Side-chain edits in a minibinder against a secreted Streptomyces protein

The starting design was a 77-residue minibinder that laid its β-sheet against the strands and neighbouring loops of its target, a secreted protein from Streptomyces. All structures and binding outcomes described here were computed, not measured.

Target sequence: MRRLLLVPLLVAALTGCSAFGRDEACTQADAESRVSVVWRPADFGGQDAVRIRLCANGTCEERTSGSPGDPVASVSVRLPDDTGAATVPVRLTVTSVATGDKVVEDSARAKLTEQRPNGRSCPPTAWTATYRAQPGKGLTSPEGLKLQS

Starting binder sequence: MKINVKYLGSGKFAIHVPVDEPEGLERLKKLLKENGVERFWLDDDGDVFAEVEEEIEKVKDPKLKEALLKALKEREQ

Backbone model:
């Protein structure tokens, strides 16, 4: 019972120290907390046919829809640096550039999830939510969808 | 299989296969699972949204890894 537990612990400790000495697995990707919306530009018509405005927690960002040849486009609203676990209000407005008409008007309460974009052991973390925007459906969320089986 | 990828920030990616590639979606799902990407969802249009957690260097498939790295580099545009 006494015999081998101490030896494995010593080996594990030495191995762990050596492994961590080369922890360049931490990348330098941004770790900003944010709410994002993604869309397929072709869903909204021709080149930059609509203006997409995303608001989260009182802050808004806006861009046009992009090129229908692109598979996906996105816009994000940055949240405060001290953001943690929270639920934040989100609003989407999509308007036609040509007519000014609202194509989509929708809202959600986004439960932020923790992400570690620079590695599992690498601070800082970010708190995020991501939605899809579609003309007939507004904001849809992968949250609550089941994994494909 | 041609894989189109957009980086969404903070370790999240939107991943597509062209609609004109037969069985491309099922091959993408298998590829993701084989590389340890198990948190992915399918929307009504067949688009795959995936969380490629943290360590892209651990992705073994070179085509998928190249697509993810390219999307990460292009995020600054």

Along the binder's first strand, Asn4, Lys6 and Leu8 rested on target Pro71, Val72 and Val38, respectively. From the second, Lys12 reached target Gln115 and Thr128. On the third and fourth, Trp41 covered target Pro142 and Leu145, while Asp43, Asp44 and Asp47 formed salt bridges with target Arg132, Lys137 and Arg40. Every edit was to the binder, and each variant was built from and compared with the best design so far, called the reference.

Variant 1. Leu8→Ile, Lys12→Ile and Asp47→Glu altered the residues that met target Val38, Gln115 and Thr128, and Arg40. In the prediction, this mutant looked like a large step backward, and no reliable binding pose emerged. Ile12 could not have kept the lysine's hydrogen bond to target Thr128, a possible cause, but the three edits were not separated.

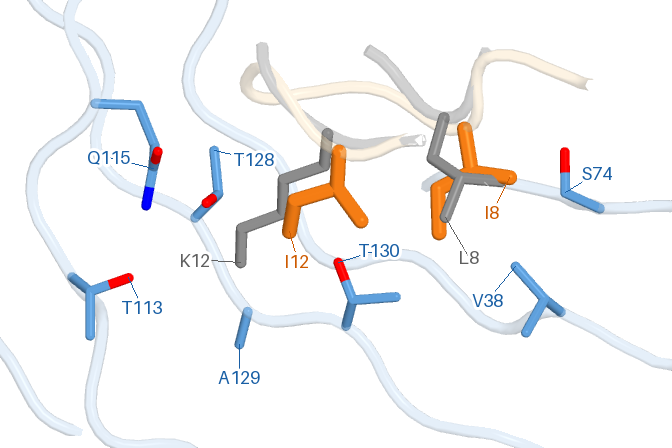
Leu8→Ile and Lys12→Ile near target Val38, Gln115 and Thr128, with old side chains gray, new ones orange and target residues blue. Only one of the repeated predictions is pictured each time, with dashes for its possible hydrogen bonds; some don't hold up in repeat predictions, and the text doesn't count them.

Variant 2. Ser10→Val was paired with Phe40→Met. The loop serine had hydrogen-bonded to the backbone of target Glu32, and the phenylalanine had grazed target Leu147 and Gln148. Introduced into this binder, the pair was a major setback for predicted binding. The binder could not be placed with confidence; loss of the serine hydroxyl or altered packing around the third strand might have been responsible.

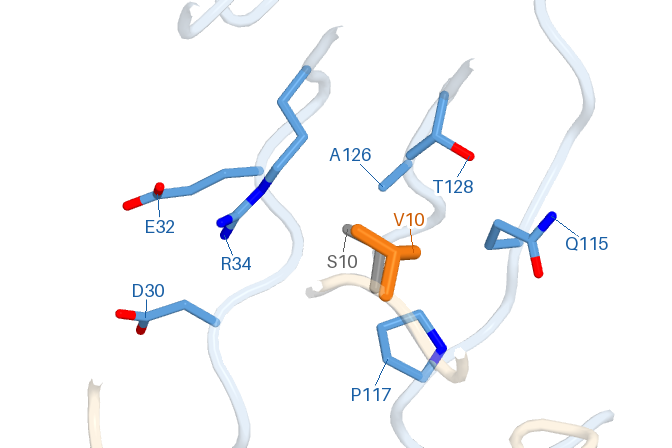
Ser10→Val near target Glu32, Arg34 and Gln115.

Variant 3. Arg39→Lys changed a third-strand residue that only brushed target Leu147. Under this edit, the modelled interface became far weaker, with no dependable pose. The charge was conserved, and so slight a contact did not explain the loss.

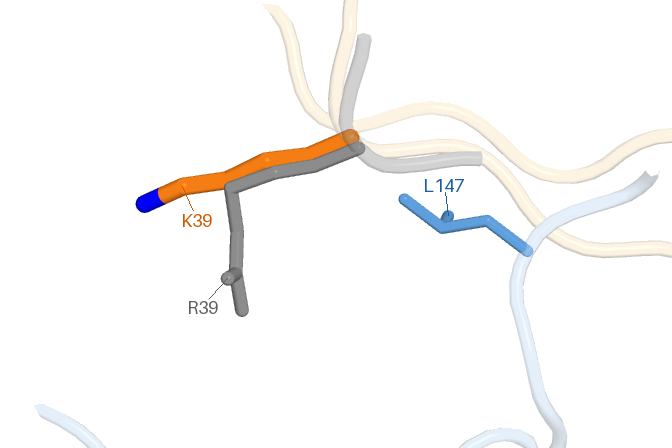
Arg39→Lys beside target Leu147.

Variant 4. Glu38→Val and Glu53→Asn removed two loop charges. Glu38 had lightly touched target Leu147, and Glu53 had no persistent partner. The double mutant looked like a wash in the prediction. Val38 held no lasting contact, Asn53 skimmed target Gln115, and binder Asp44 lost its salt bridge to target Lys137. Both edited sites seemed too peripheral to matter much in this pose.

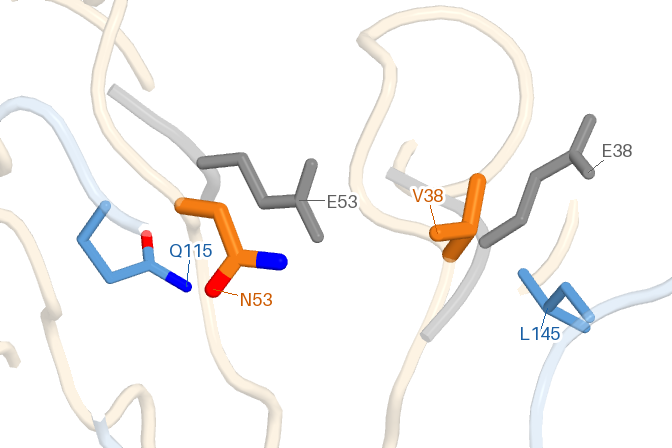
Glu38→Val and Glu53→Asn with target Gln115 and Leu145.

Variant 5. Glu38→Val and Glu53→Asn were joined by Asp47→Phe, which replaced the fourth-strand partner of target Arg40. Together they were a neutral change for computed binding. The pose shifted, Phe47 settled against target Val38, Arg40, Val72 and Arg132, and binder Phe40 made a main-chain hydrogen bond with target Gln148. The new packing may have just offset the salt bridges lost at binder positions 44 and 47.

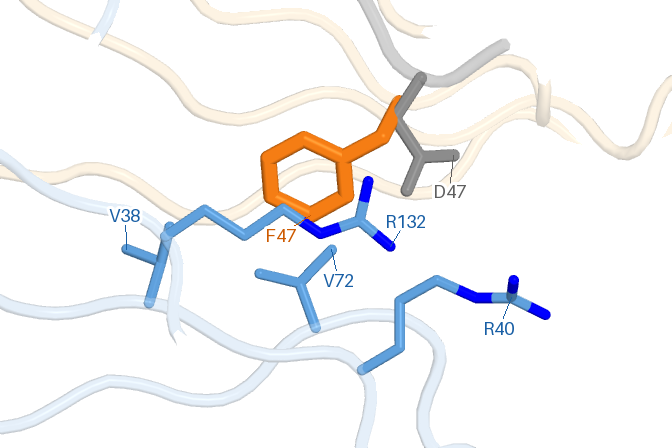
Asp47→Phe among target Val38, Arg40, Val72 and Arg132.

Variant 6. Glu38→Val was made alone, at the fringe of the contact with target Leu147. Under this edit, the predicted interface became neither stronger nor weaker. Val38 only grazed target Leu145 and Leu147, probably burying too little nonpolar surface to count.

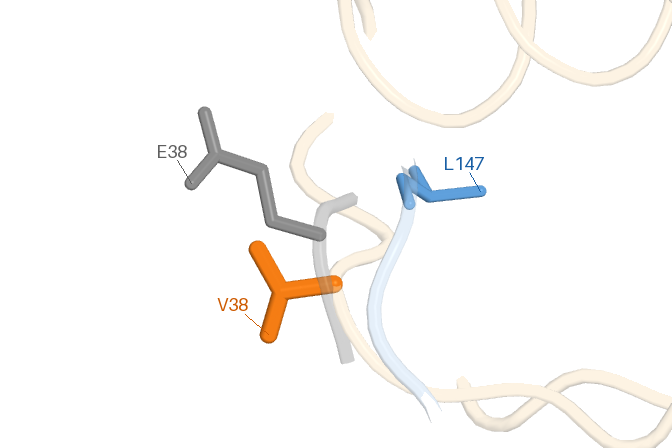
Glu38→Val near target Leu147.

Variant 7. Gly9→Gln added a side chain at the end of the first strand, where glycine had made glancing contact with target Arg34. As modelled, the mutant looked like a long step backward and had no well-defined pose. Glycine permits backbone angles unfavourable to other residues, so glutamine may have strained the adjoining turn, or simply crowded the target.

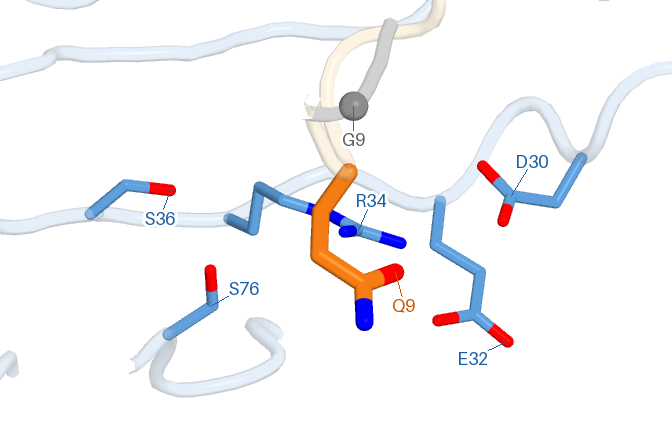
Gly9→Gln near target Glu32, Arg34 and Ser36.

Variant 8. Lys12→Arg and Asp47→Phe changed the lysine at target Gln115 and Thr128 and the aspartate paired with target Arg40. The combination was an improvement for predicted binding and became the reference. In a shifted pose, Arg12 hydrogen-bonded to target Ser36, Thr128 and Thr130, despite the nearby positive charge of target Arg34. Phe47 lay against target Val38, Trp39, Arg40, Val72 and Arg132. A guanidinium group can serve several hydroxyls at once, and an aromatic ring suits valines and arginine stems. Because Phe47 had brought no net gain in variant 5, Arg12 probably contributed, although it was not tested alone.

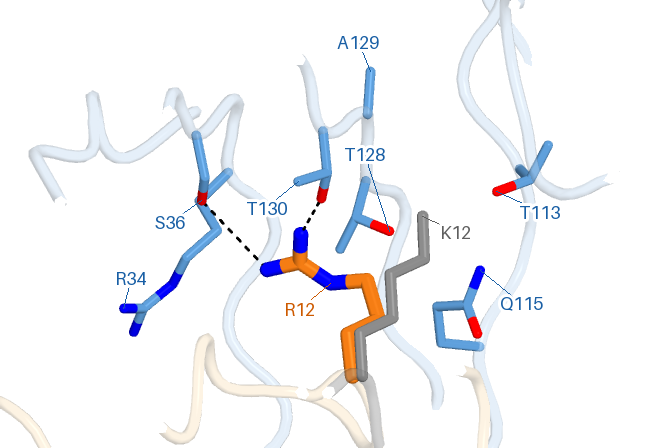
Lys12→Arg with target Arg34, Ser36, Gln115, Thr128 and Thr130.

Variant 9. Leu8→Thr, Arg12→Gln and Trp41→Ile shortened the side chains that met target Val38, the hydroxyl cluster around Thr128, and Pro142. Under these edits, the computed interface became much weaker, and no credible pose remained. Trimming three contact sites at once plausibly removed too much packing and hydrogen bonding.

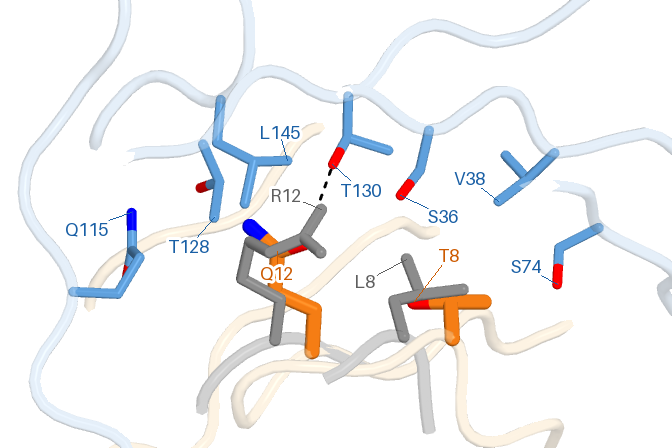
Arg12→Gln and Leu8→Thr near target Ser36, Val38, Thr128 and Thr130.

Variant 10. Leu8→Phe enlarged the residue on target Val38, while Glu76→Trp and Gln77→Asn changed terminal residues with no stable target contact. The mutant looked like a severe step backward for predicted binding, and its placement was uncertain. A ring at position 8 may have fitted poorly between the sheets, though the terminal edits could not be excluded.

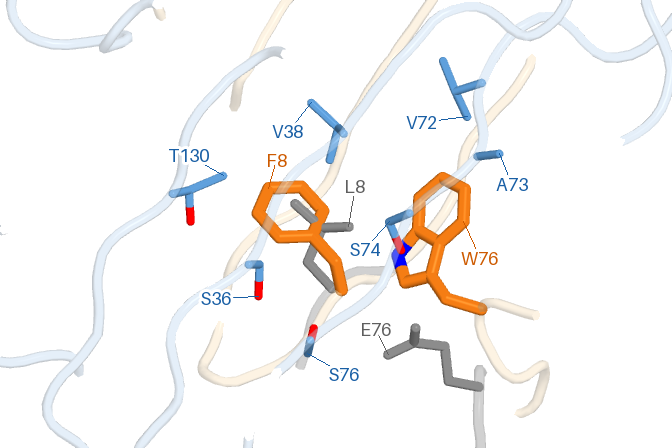
Leu8→Phe and Glu76→Trp with target Ser36, Val38, Val72 and Ser74.

Variant 11. Asp45→Asn changed a loop residue that, in the reference, formed salt bridges with target Arg40 and Arg132. Introduced alone, it was a large setback for modelled binding and left no trustworthy pose. Asparagine has nearly the shape of aspartate, which suggested that the negative charge between these arginines was what mattered.

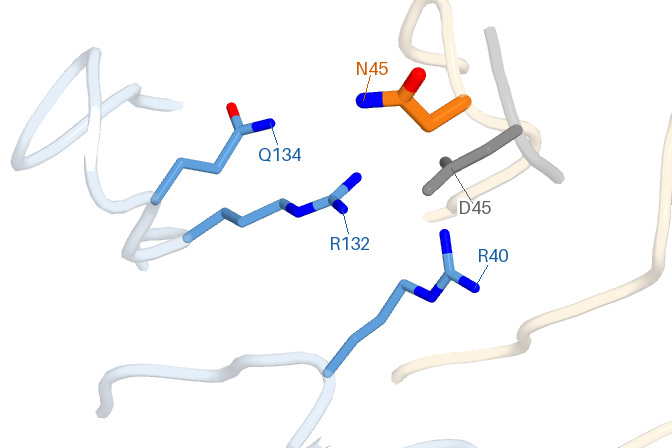
Asp45→Asn beside target Arg40, Arg132 and Gln134.

Variant 12. Asn4→Tyr, Gly11→Asn and Glu23→Asn were combined. Asn4 had rested on target Pro71, Gly11 had skimmed target Pro117, and Glu23 had no regular target partner. The predicted interface became stronger, and all three edits were carried forward. Tyr4 and Asn11 lay against those respective prolines. As the pose moved, binder Lys6 paired with target Asp70 and binder Tyr7 met target Glu32 and Arg34, while binder Leu8 left target Val38 and binder Arg12 escaped the like charge of target Arg34. Aromatic rings stack well on proline, but the gain could equally have come from the other edits or the repositioning.

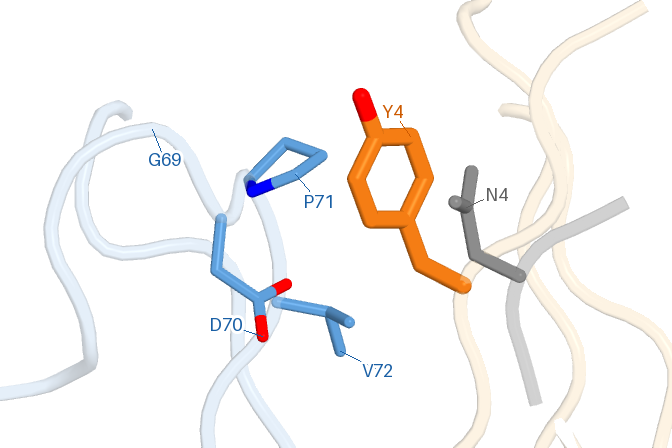
Asn4→Tyr at the target loop containing Asp70, Pro71 and Val72.

Variant 13. Trp41→Gln and Asp43→Glu altered two third-strand residues that lay on target Leu145; Asp43 also paired with target Arg132. By computation the mutant looked like a wash, and it was not retained. Gln41 still reached target Leu145, whereas Glu43 gave up the salt bridge and touched target Pro142. Apparently neither the indole nor that ion pair was indispensable here.

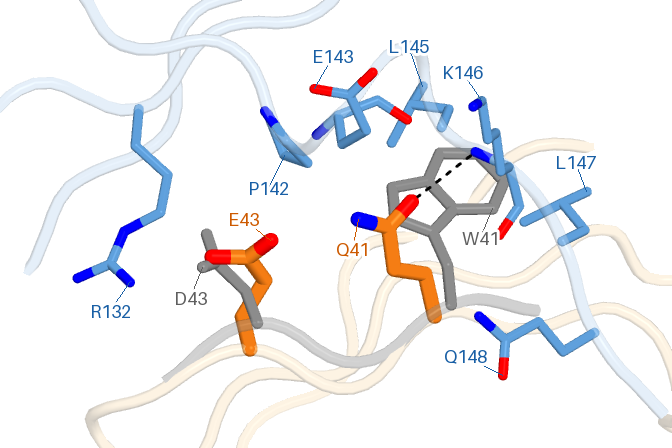
Trp41→Gln and Asp43→Glu near target Arg132, Pro142 and Leu145.

Variant 14. Glu38→Val and Glu53→Asn returned with Val59→Ile. Of these loop residues, only Glu38 had a steady contact, a backbone hydrogen bond to target Ser149. The set improved predicted binding and became the reference. Val38 merely brushed target Gln148 and Ser149, and the other two held no lasting contact. Elsewhere, binder Arg12 regained a hydrogen bond to target Thr128 and binder Lys33 bonded to the backbone of target Ser149, while other contacts lapsed. The effect was presumably indirect. The first two edits had been neutral in variant 4, so either Ile59 or the changed background could have made the difference.

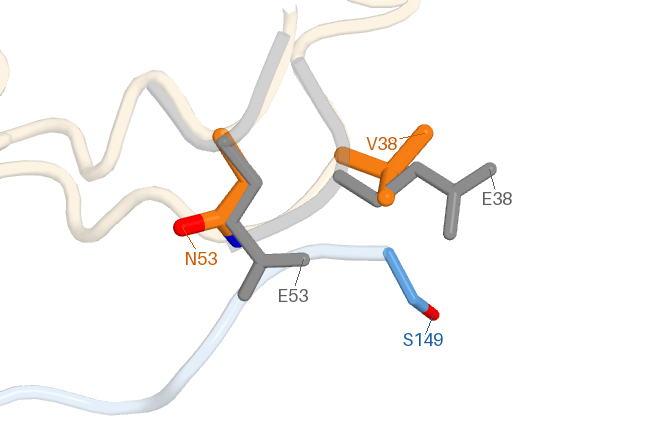
Glu38→Val and Glu53→Asn with target Ser149.

Variant 15. Tyr4→Trp enlarged the ring on target Pro71, and Leu8→Ser shortened a side chain now lying on target Ser36 and Thr130. Under these edits, the modelled interface became far weaker. Trp4 stayed on the proline and bonded to the backbone of target Gly69. Ser8 made backbone hydrogen bonds but lacked the leucine's packing, and binder Asn11 and Arg12 lost contacts with target Pro117, Gln115 and Thr128. New polar contacts seemingly could not replace that packing, although neither edit was isolated.

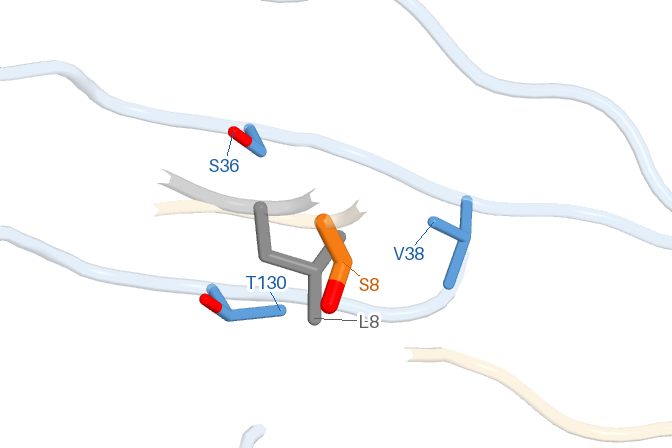
Leu8→Ser with target Ser36, Val38 and Thr130.

Variant 16. His16→Phe changed a second-strand residue resting on target Pro71. The mutant looked like an improvement in the prediction and became the reference. Phe16 kept that contact and extended to target Arg40 and Val72, while binder Glu76 gained a salt bridge with target Arg34. The more hydrophobic ring probably filled out the patch already partly covered by binder Phe47.

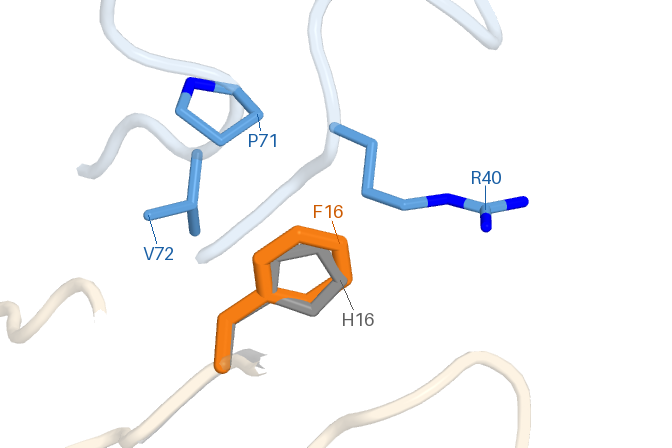
His16→Phe among target Arg40, Pro71 and Val72.

Variant 17. Phe16→Thr and Phe47→Gln replaced both rings on the patch around target Arg40 and Val72, and Asp43→Glu lengthened a salt-bridge partner of target Arg132. These edits were a major setback for expected binding. The pose shifted, Thr16 scarcely reached target Pro71, Gln47 retained only target Arg40, and Glu43 touched target Arg132 without ion pairing. Since Asp43→Glu had been tolerated in variant 13, loss of the rings was the likelier cause.

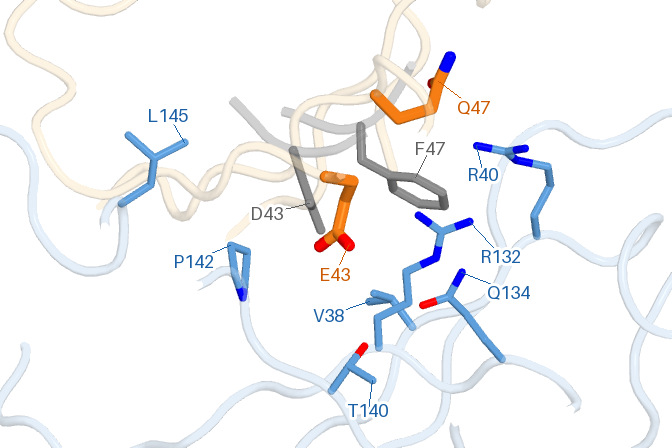
Phe47→Gln and Asp43→Glu near target Val38, Arg40, Arg132 and Leu145.

The best design overall was variant 16, which had a confidently modelled interface and far better predicted binding than the start. It carried Asn4→Tyr, Gly11→Asn, Lys12→Arg, His16→Phe, Glu23→Asn, Glu38→Val, Asp47→Phe, Glu53→Asn and Val59→Ile.

Final binder sequence: MKIYVKYLGSNRFAIFVPVDEPNGLERLKKLLKENGVVRFWLDDDGFVFAEVNEEIEKIKDPKLKEALLKALKEREQ

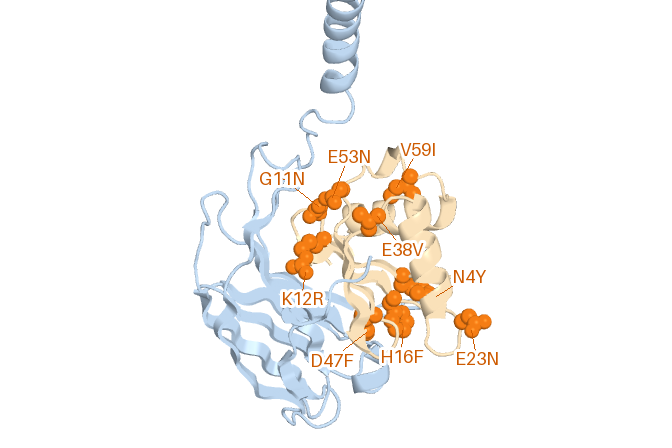
The final complex, with the target pale blue, the binder pale orange and side chains that differ from the start as orange spheres.

Against this target, the predictions favoured aromatic cover for the surface formed by target Val38, Arg40, Pro71, Val72 and Arg132. Binder Phe16, Phe47, Phe49 and Tyr4 supplied it, with the most direct evidence for Phe16. Beside that patch, they favoured a negative charge at binder position 45, between target Arg40 and Arg132. Facing the target's hydroxyl-rich strands, the preferred designs had a long hydrogen-bond donor, Arg12, at target Thr128 and an aliphatic side chain, Leu8, on target Ser36 and Thr130.

The predictions argued against neutralising binder Asp45, putting glutamine in place of Gly9, or exchanging Arg39 for lysine. Every variant that replaced binder Leu8 or Ser10, shortened residue 12, or made positions 16 and 47 polar after both had become phenylalanine also fared far worse, though always with other edits present. Binder positions 38 and 53, at the rim, tolerated loss of their charge.